# Editing a Helical Minibinder Against an NTF2 Family Protein

The target was a nuclear transport factor 2 (NTF2) family protein from Christiangramia: MKKAILIIFSMFLFISCNKANKEDSTVRYTQDSDEISTLKTVIQNYEKGEWDQYRSHFSDTVKMYYNSREAMNIDAVVAMHQENNAALSSYEFPDAKDEFEMVVTDADETWVNFWGEWQGTIAENDSTVYIPVHITARFEDGKIVEEHLYFDNSGITQALTKLEETRTKAQDSLK

The starting binder had 75 residues: SESSMSEEQIDKLVDLLKKNLERFIKKVEDAMKELKDADDDDKDDAKEKVKDALLMLQFSVQFLAFIAQQALQQQ

Predicted starting complex, target first:
């Protein structure tokens, strides 16, 4: 017991020393940076279907977490965007809805946070869909090495139920 | 009613969802065949491709279902 307490206390002192030696910055937050400009360009590349340019902003070993605890690589994410966007006549993040910030953590990691609203038009019926999206991206040497994308997916079951109810009602009205 | 989707609009949304998801299911099937056929040296890469294909399907189910729900609610 006493030896375990001494080991824990020594580890705390070591951690405190390392933290004291960390580079202090008077500014760890900004809304204007090269990394923010890169993420803006990534979004524009997505909106225009410029997939070679899109890829160029990511490390070859980037981990991309899209509503998931498990990561995809960049090739999987690009293929997925291309497939999902094929049925849309438009897809964009309108600039007026976009918010960006950059923070540097205590671990000296650079993160850019984005809040926006994805807006897409379904080509088949001209419906416009609005999805609030949050992206956070970690940068090293001007490239994204880790990206998380989230949107609310709690309505998936509700959407499938409503589709089936509507089809059932339409079929019953024909009898 | 005037505010509800027609049977034709519903069928088109269902076909859209089905068509897009069938492409992702095909990618999963192709990746699983590659894993089945892989040499020992290639198995780890083939497993990663299966994982990626499943994650693409998982996200796309969520994304496309949410889009369909919103489209139905706007009618």
């Amino acid at each position: 017991m006493k030896k375990a307490i001494l080991i824990i206390f020594s580890m705390f002192l070591f951690i405190s020393c390392n933290k004291a030696n960390k580079e202090d910055s008077t500014v760890r937050y900004t809304q204007d940076s090269d990394e923010i400009s890169t993420l803006k360009t990534v979004i524009q590349n997505y909106e225009k279907g410029e997939w070679d340019q899109y890829r160029s902003h990511f490390s070859d070993t980037v981990k991309m977490y899209y509503n998931s605890r498990e990561a995809m690589n960049i090739d999987a994410v690009v293929a997925m965007h291309q497939e999902n966007n094929a049925a849309l006549s438009s897809y964009e993040f309108p600039d007026a809805k976009d918010e960006f910030e950059m923070v540097v953590t205590d671990a000296d990691e650079t993160w850019v946070n984005f809040w926006g609203e994805w807006q897409g038009t379904i080509a088949e019926n001209d419906s416009t869909v609005y999805i609030p999206v949050h992206i956070t991206a970690r940068f090293e040497d001007g490239k994204i090495v880790e990206e998380h994308l989230y949107f609310d997916n709690s309505g998936i079951t509700q959407a499938l139920t409503k589709l089936e109810e509507t089809r059932t009602k339409a079929q019953d009205s024909l009898k | 009613s005037e505010s509800s989707m027609s049977e034709e609009q519903i069928d088109k949304l269902v076909d859209l969802l089905k068509k897009n998801l069938e492409r992702f299911i095909k990618k999963v099937e192709d990746a699983m065949k590659e894993l089945k056929d892989a040499d020992d040296d290639d198995k780890d890469d083939a497993k990663e491709k299966v994982k990626d294909a499943l994650l693409m399907l998982q996200f796309s189910v969520q994304f496309l279902a949410f889009i369909a729900q919103q489209a139905l609610q706007q009618q």

The site combined target strands, helices and loops. The binder's second helix lay across a largely hydrophobic surface that included target Met80, Trp118, Ile131 and Phe151, with hydrogen bonds to target residues such as Asn73 and Asn84. Its first helix met target Glu83, Ala87, Glu124 and Thr166.

All structures and changes in binding described here were predicted by computation, not measured. Each candidate was made from the best design so far, called the reference, and compared with it.

## 1. Position 10

Changing binder isoleucine 10 to threonine left predicted affinity about the same. Ile10 had rested against target Thr166, whereas the smaller, more polar threonine made no lasting contact. That interaction apparently contributed little, and the starting design remained the reference.

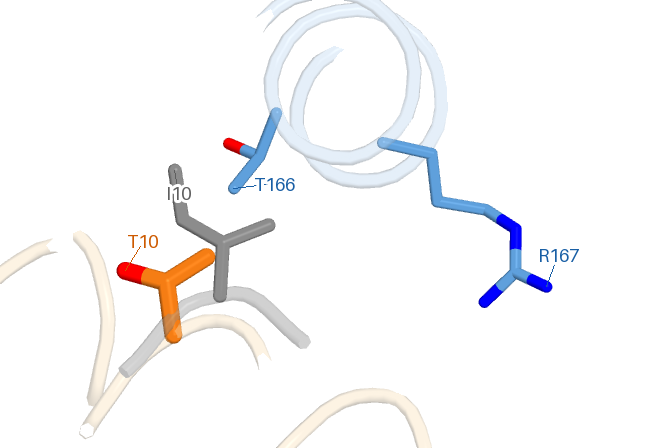
Isoleucine 10 to threonine near target Thr166 and Arg167, with the old side chain gray, the new one orange and target residues blue. Dashes in these pictures mark polar contacts in a single prediction; the discussion ignores those that don't recur across predictions.

## 2. Position 64

With binder leucine 64 changed to tryptophan, the candidate ranked far higher. Leu64, on the second helix, had only grazed target Asn84. Tryptophan hydrogen-bonded to that residue and packed against it, as well as against target Ala87 and Leu88. Its indole ring offers both a broad surface and a hydrogen-bond donor, which probably suited this partly polar patch. The candidate became the reference.

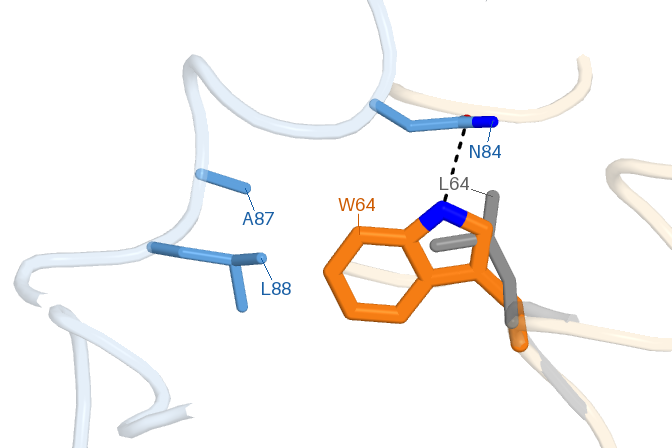
Leucine 64 to tryptophan, with target Asn84, Ala87 and Leu88.

## 3. Position 63

The edit of binder phenylalanine 63 to leucine made little difference to the ranking and was not kept. Leucine still met target Asn84 but exchanged target Trp118 and Ile131 for target Phe151. One set of hydrophobic contacts may have compensated for the other.

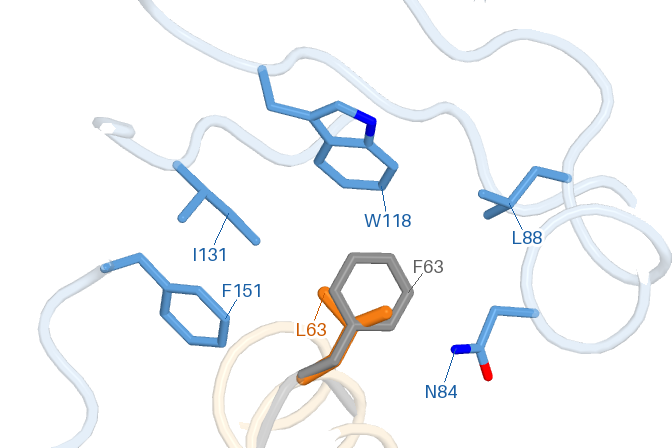
Phenylalanine 63 to leucine among target Asn84, Trp118, Ile131 and Phe151.

## 4. Positions 60 and 69

Two binder edits, serine 60 to asparagine and glutamine 69 to histidine, gave a much lower predicted affinity. Asn60 preserved the hydrogen bond to target Asn84 and reached target Met80, while His69 kept target Ala159 but lost target Gly155. Binder Phe24 also lost its packing against target Glu83 and Asn84. The larger asparagine may have crowded this region, although neither edit was tested alone. Both were discarded.

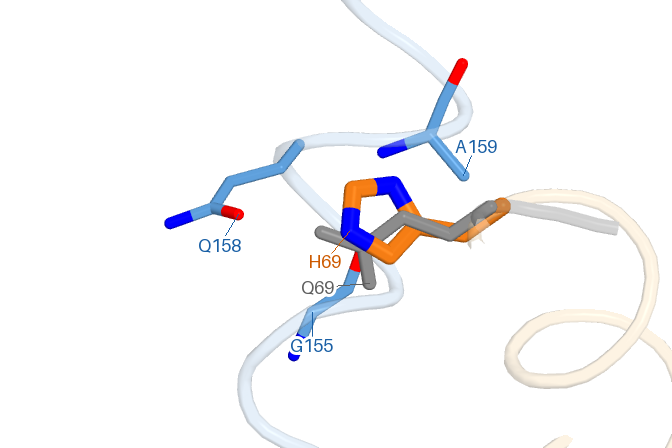
Glutamine 69 to histidine beside target Gly155, Gln158 and Ala159.

## 5. Positions 17 and 60

The modelled interface deteriorated when binder leucine 17 was changed to phenylalanine and serine 60 to alanine. Leu17 had brushed target Leu163, and Phe17 found no stable partner. Alanine, lacking a hydroxyl, gave up the hydrogen bond to target Asn84, and binder Trp64 lost packing too. Serine may have helped organize this patch, but its role was not isolated. The reference stood.

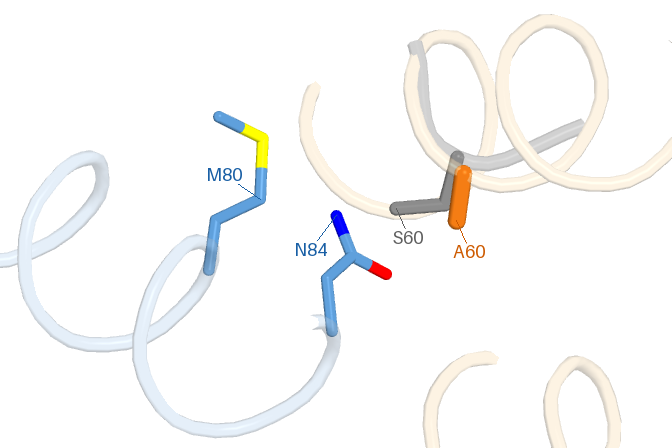
Serine 60 to alanine, with target Met80 and Asn84.

## 6. Positions 11 and 68

Changing binder aspartate 11 to isoleucine and alanine 68 to glycine produced a candidate expected to be a stronger binder. Asp11 had made no consistent contact, but Ile11 lay against Arg167, Ala170 and Gln171 on a target helix. Nearby binder residues Glu7, Glu8 and Ile10 gained contacts along that helix. Gly68 just reached target Leu163, where Ala68 had no regular partner.

Even polar side chains have carbon segments on which isoleucine can rest, so the added packing was a plausible explanation, though the edits were not separated. Both entered the reference.

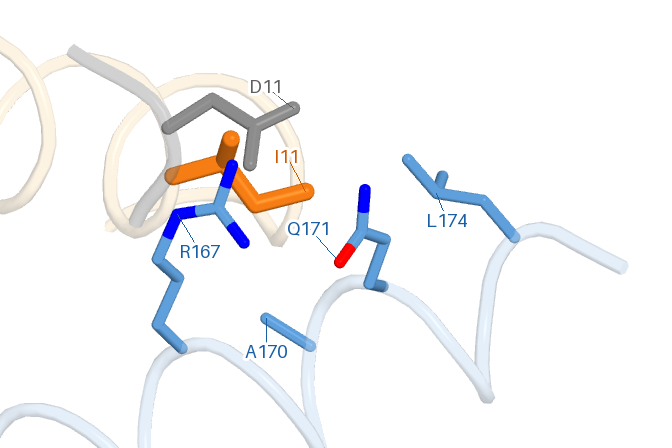
Aspartate 11 to isoleucine alongside target Arg167, Ala170, Gln171 and Leu174.

## 7. Positions 13 and 71

The candidate combining binder leucine 13 to alanine with alanine 71 to phenylalanine ranked far lower and was dropped. Shortening residue 13 removed its packing against target Ile122. Ala71 had lightly touched target Ile122, Ser127 and Val129, whereas Phe71 settled against Ser127 alone. Binder Glu7 also lost its contacts along the target helix. Lost hydrophobic packing, poorly accommodated bulk or both could have been responsible.

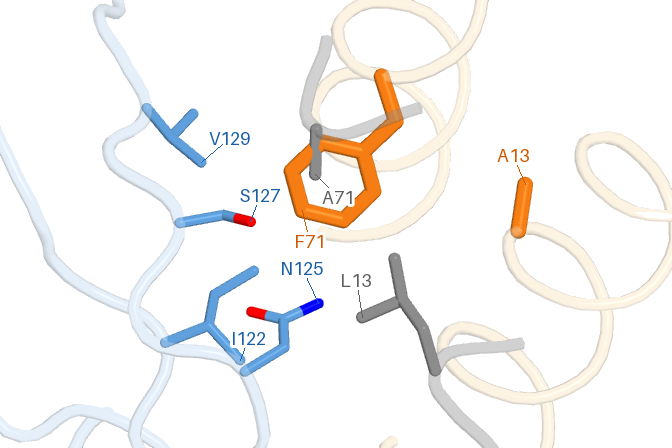
Alanine 71 to phenylalanine and leucine 13 to alanine, with target Ile122, Asn125, Ser127 and Val129.

## 8. Positions 16 and 24

Binder leucine 16 to tyrosine, together with phenylalanine 24 to leucine, sharply lowered predicted affinity. Tyr16 packed against target Ala87 and Glu124, where Leu16 had made only glancing contacts. However, Phe24 had spanned target Met80, Glu83 and Asn84, and leucine retained only Glu83. Losing the ring's coverage may have outweighed anything tyrosine added. Neither edit was kept.

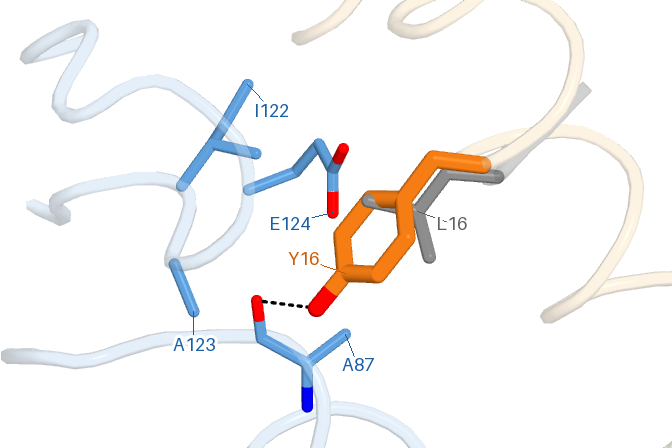
Leucine 16 to tyrosine near target Ala87, Ile122 and Glu124.

## 9. Position 27

After the edit of binder lysine 27 to aspartate, the design was expected to be a weaker binder. Lys27 had packed against target Glu83 and formed a salt bridge with it. Aspartate did neither, probably because it was shorter and carried the same charge as the glutamate. Lysine was retained.

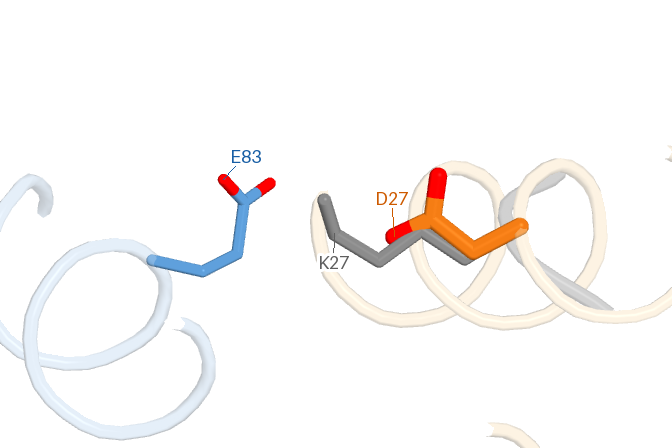
Lysine 27 to aspartate, with target Glu83.

## 10. Positions 59 and 70

Changing binder phenylalanine 59 to glutamine and glutamine 70 to glycine made the modelled interface deteriorate severely. Phe59 had sat among target Tyr66, Met80, Leu149 and Phe151. Gln70 had contacted target Val129 and Tyr130, hydrogen-bonding to the latter's backbone. The candidate could not be placed reliably on the target, so its new contacts were unknown. Removing a hydrophobic anchor and putting flexible glycine in a helix were both plausible causes. The reference was unchanged.

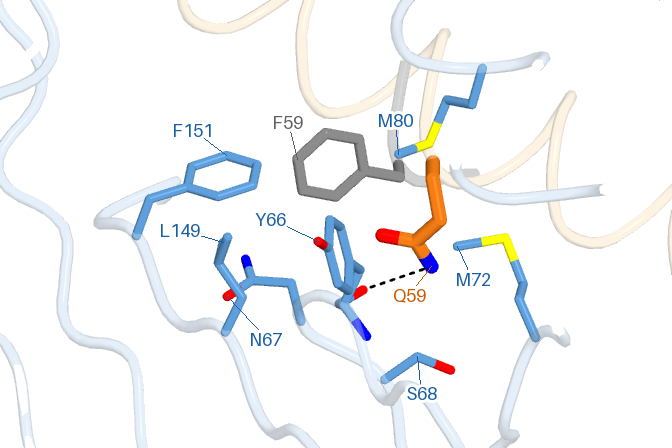
Phenylalanine 59 to glutamine, with target Tyr66, Met80, Leu149 and Phe151.

## 11. Position 52

A single edit, binder aspartate 52 to asparagine, raised predicted affinity. Both side chains packed against target Ala76 and hydrogen-bonded to target Asn73, with asparagine bonding to its backbone. Since the two are similar in size, the benefit may have come from removing a negative charge that was costly to shield from water. Asn52 was carried forward.

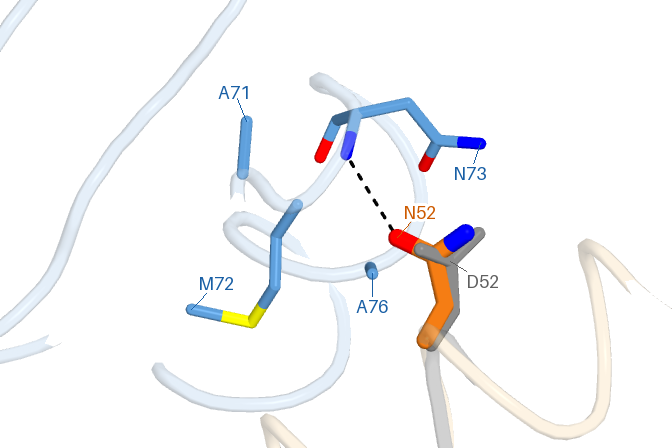
Aspartate 52 to asparagine beside target Ala71, Met72, Asn73 and Ala76.

## 12. Positions 27 and 70

With binder lysine 27 changed to tyrosine and glutamine 70 to tyrosine, the candidate ranked level with the reference and did not replace it. Tyr27 exchanged the salt bridge to target Glu83 for a hydrogen bond. Tyr70 still lay against target Val129 and Tyr130 but lost the backbone hydrogen bond. Both positions seemed tolerant when packing survived, although opposing effects could have cancelled.

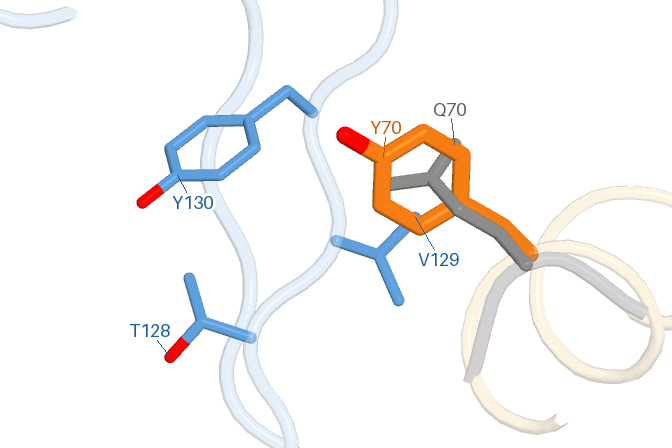
Glutamine 70 to tyrosine, with target Thr128, Val129 and Tyr130.

## 13. Positions 19 and 66

The binder edits lysine 19 to arginine and phenylalanine 66 to tyrosine improved the modelled interface. Arg19 formed a salt bridge with target Glu124, where lysine had lacked a steady partner. Binder Phe66 had only skimmed target Phe151 and Asp152, while its replacement packed against target Ile131 and Phe151. Charge pairing, closer aromatic packing or both may have outweighed contacts lost along the binder's first helix. This candidate became the reference.

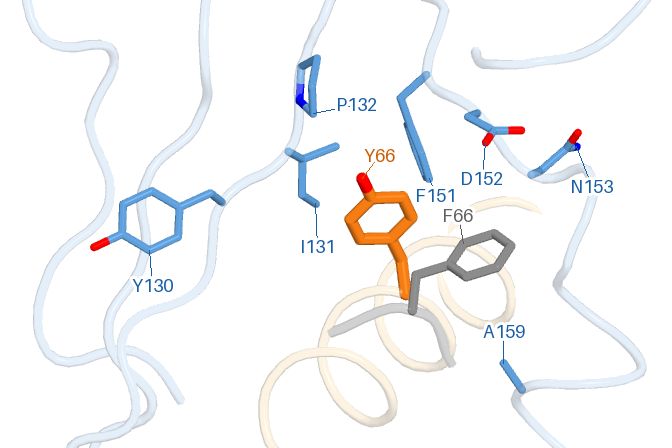
Binder phenylalanine 66 to tyrosine among target Ile131, Pro132, Phe151 and Asp152.

## 14. Position 14

Changing binder valine 14 to leucine lowered predicted affinity. Val14 had fitted against target Leu163 and Arg167, but leucine held neither, and binder Glu7 lost target Ala170, Ser173 and Leu174. Despite contacts gained on the binder's second helix, the longer side chain probably disturbed the fit of the first. Valine stayed.

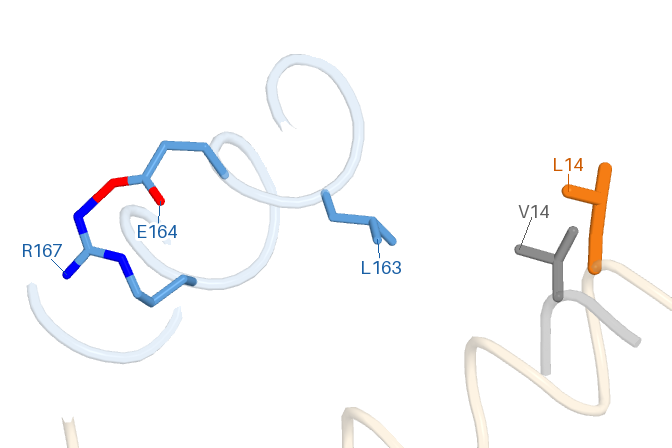
Valine 14 to leucine near target Leu163, Glu164 and Arg167.

## 15. Positions 7 and 19

Binder glutamate 7 to threonine, paired with arginine 19 to lysine, left the ranking essentially unchanged. Thr7 kept target Ala170 and Leu174 but not Ser173, and Lys19 lost the salt bridge to target Glu124. That bridge therefore looked dispensable, hinting that binder Tyr66 had mattered more in candidate 13, unless Thr7 compensated here. The edits were not adopted.

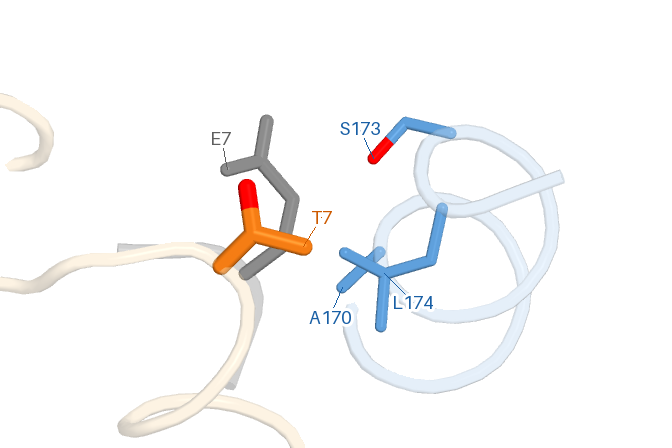
Glutamate 7 to threonine, with target Ala170, Ser173 and Leu174.

## 16. Positions 13 and 70

The candidate carrying binder leucine 13 to serine and glutamine 70 to lysine was expected to be a weaker binder and was set aside. Ser13 lost leucine's faint contacts with target Ile122 and Asn125. Lys70 scarcely reached target Val129 and no longer packed against or bonded to target Tyr130. Binder Glu7 again lost its helix contacts. Reduced packing was a likely cause, but it could not be assigned to either edit.

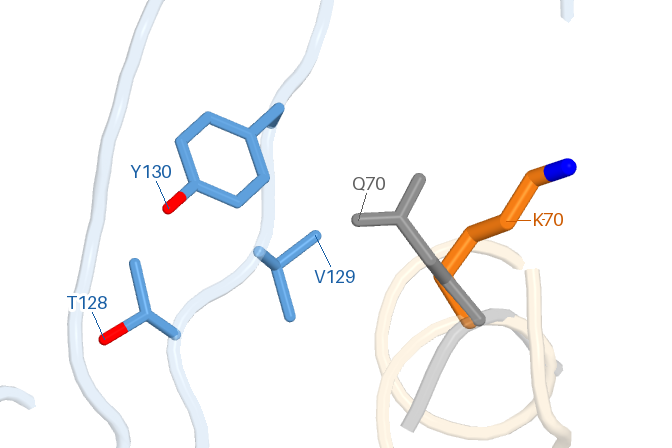
Glutamine 70 to lysine beside target Thr128, Val129 and Tyr130.

## 17. Position 52

When binder asparagine 52 was changed to leucine, predicted affinity held about steady, and the reference stood. Leucine gave up the backbone hydrogen bond but packed against target Met72, Asn73 and Ala76. The similar showing of two uncharged residues supported the inference that removing aspartate's charge mattered more than any particular hydrogen bond.

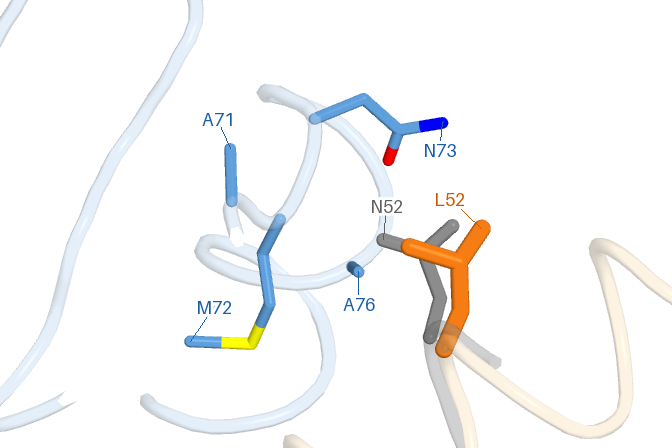
Asparagine 52 to leucine, with target Ala71, Met72, Asn73 and Ala76.

## The resulting design

Candidate 13 was the best overall: SESSMSEEQIIKLVDLLKRNLERFIKKVEDAMKELKDADDDDKDDAKEKVKNALLMLQFSVQFWAYIGQQALQQQ

It ranked far higher than the start, and its interface was predicted with confidence. It carried aspartate 11 to isoleucine, lysine 19 to arginine, aspartate 52 to asparagine, leucine 64 to tryptophan, phenylalanine 66 to tyrosine and alanine 68 to glycine.

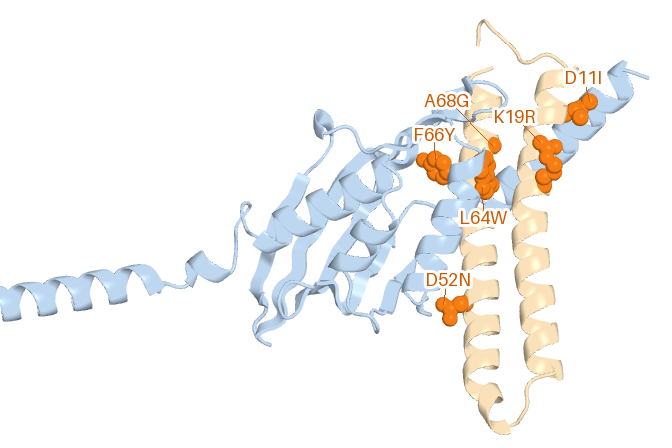
The final complex, with the target pale blue, the binder pale orange and side chains that differ from the start as orange spheres.

## What this target wants from a binder

The predictions favored an aromatic core. Binder Trp64, beside target Asn84 and Ala87, gave the clearest gain. Binder Phe24 and Phe59 covered target Met80, while binder Tyr66 met target Ile131 and Phe151. Binder position 63 accepted either phenylalanine or leucine.

Around this core, the predictions favored a small hydrogen-bonding serine at binder position 60, an uncharged residue at 52, and side chains at 27 and 70 able to engage target Glu83 and Tyr130, respectively. The best design also placed branched hydrophobic residues, Ile11 and Val14, against the target helix bearing Arg167.

The predictions disfavored aspartate at binder positions 27 and 52 and leucine at 14. On the less certain evidence of paired edits, they also argued against shrinking binder Leu13 or Phe24, replacing Ser60, making position 59 polar, or giving up packing at position 70.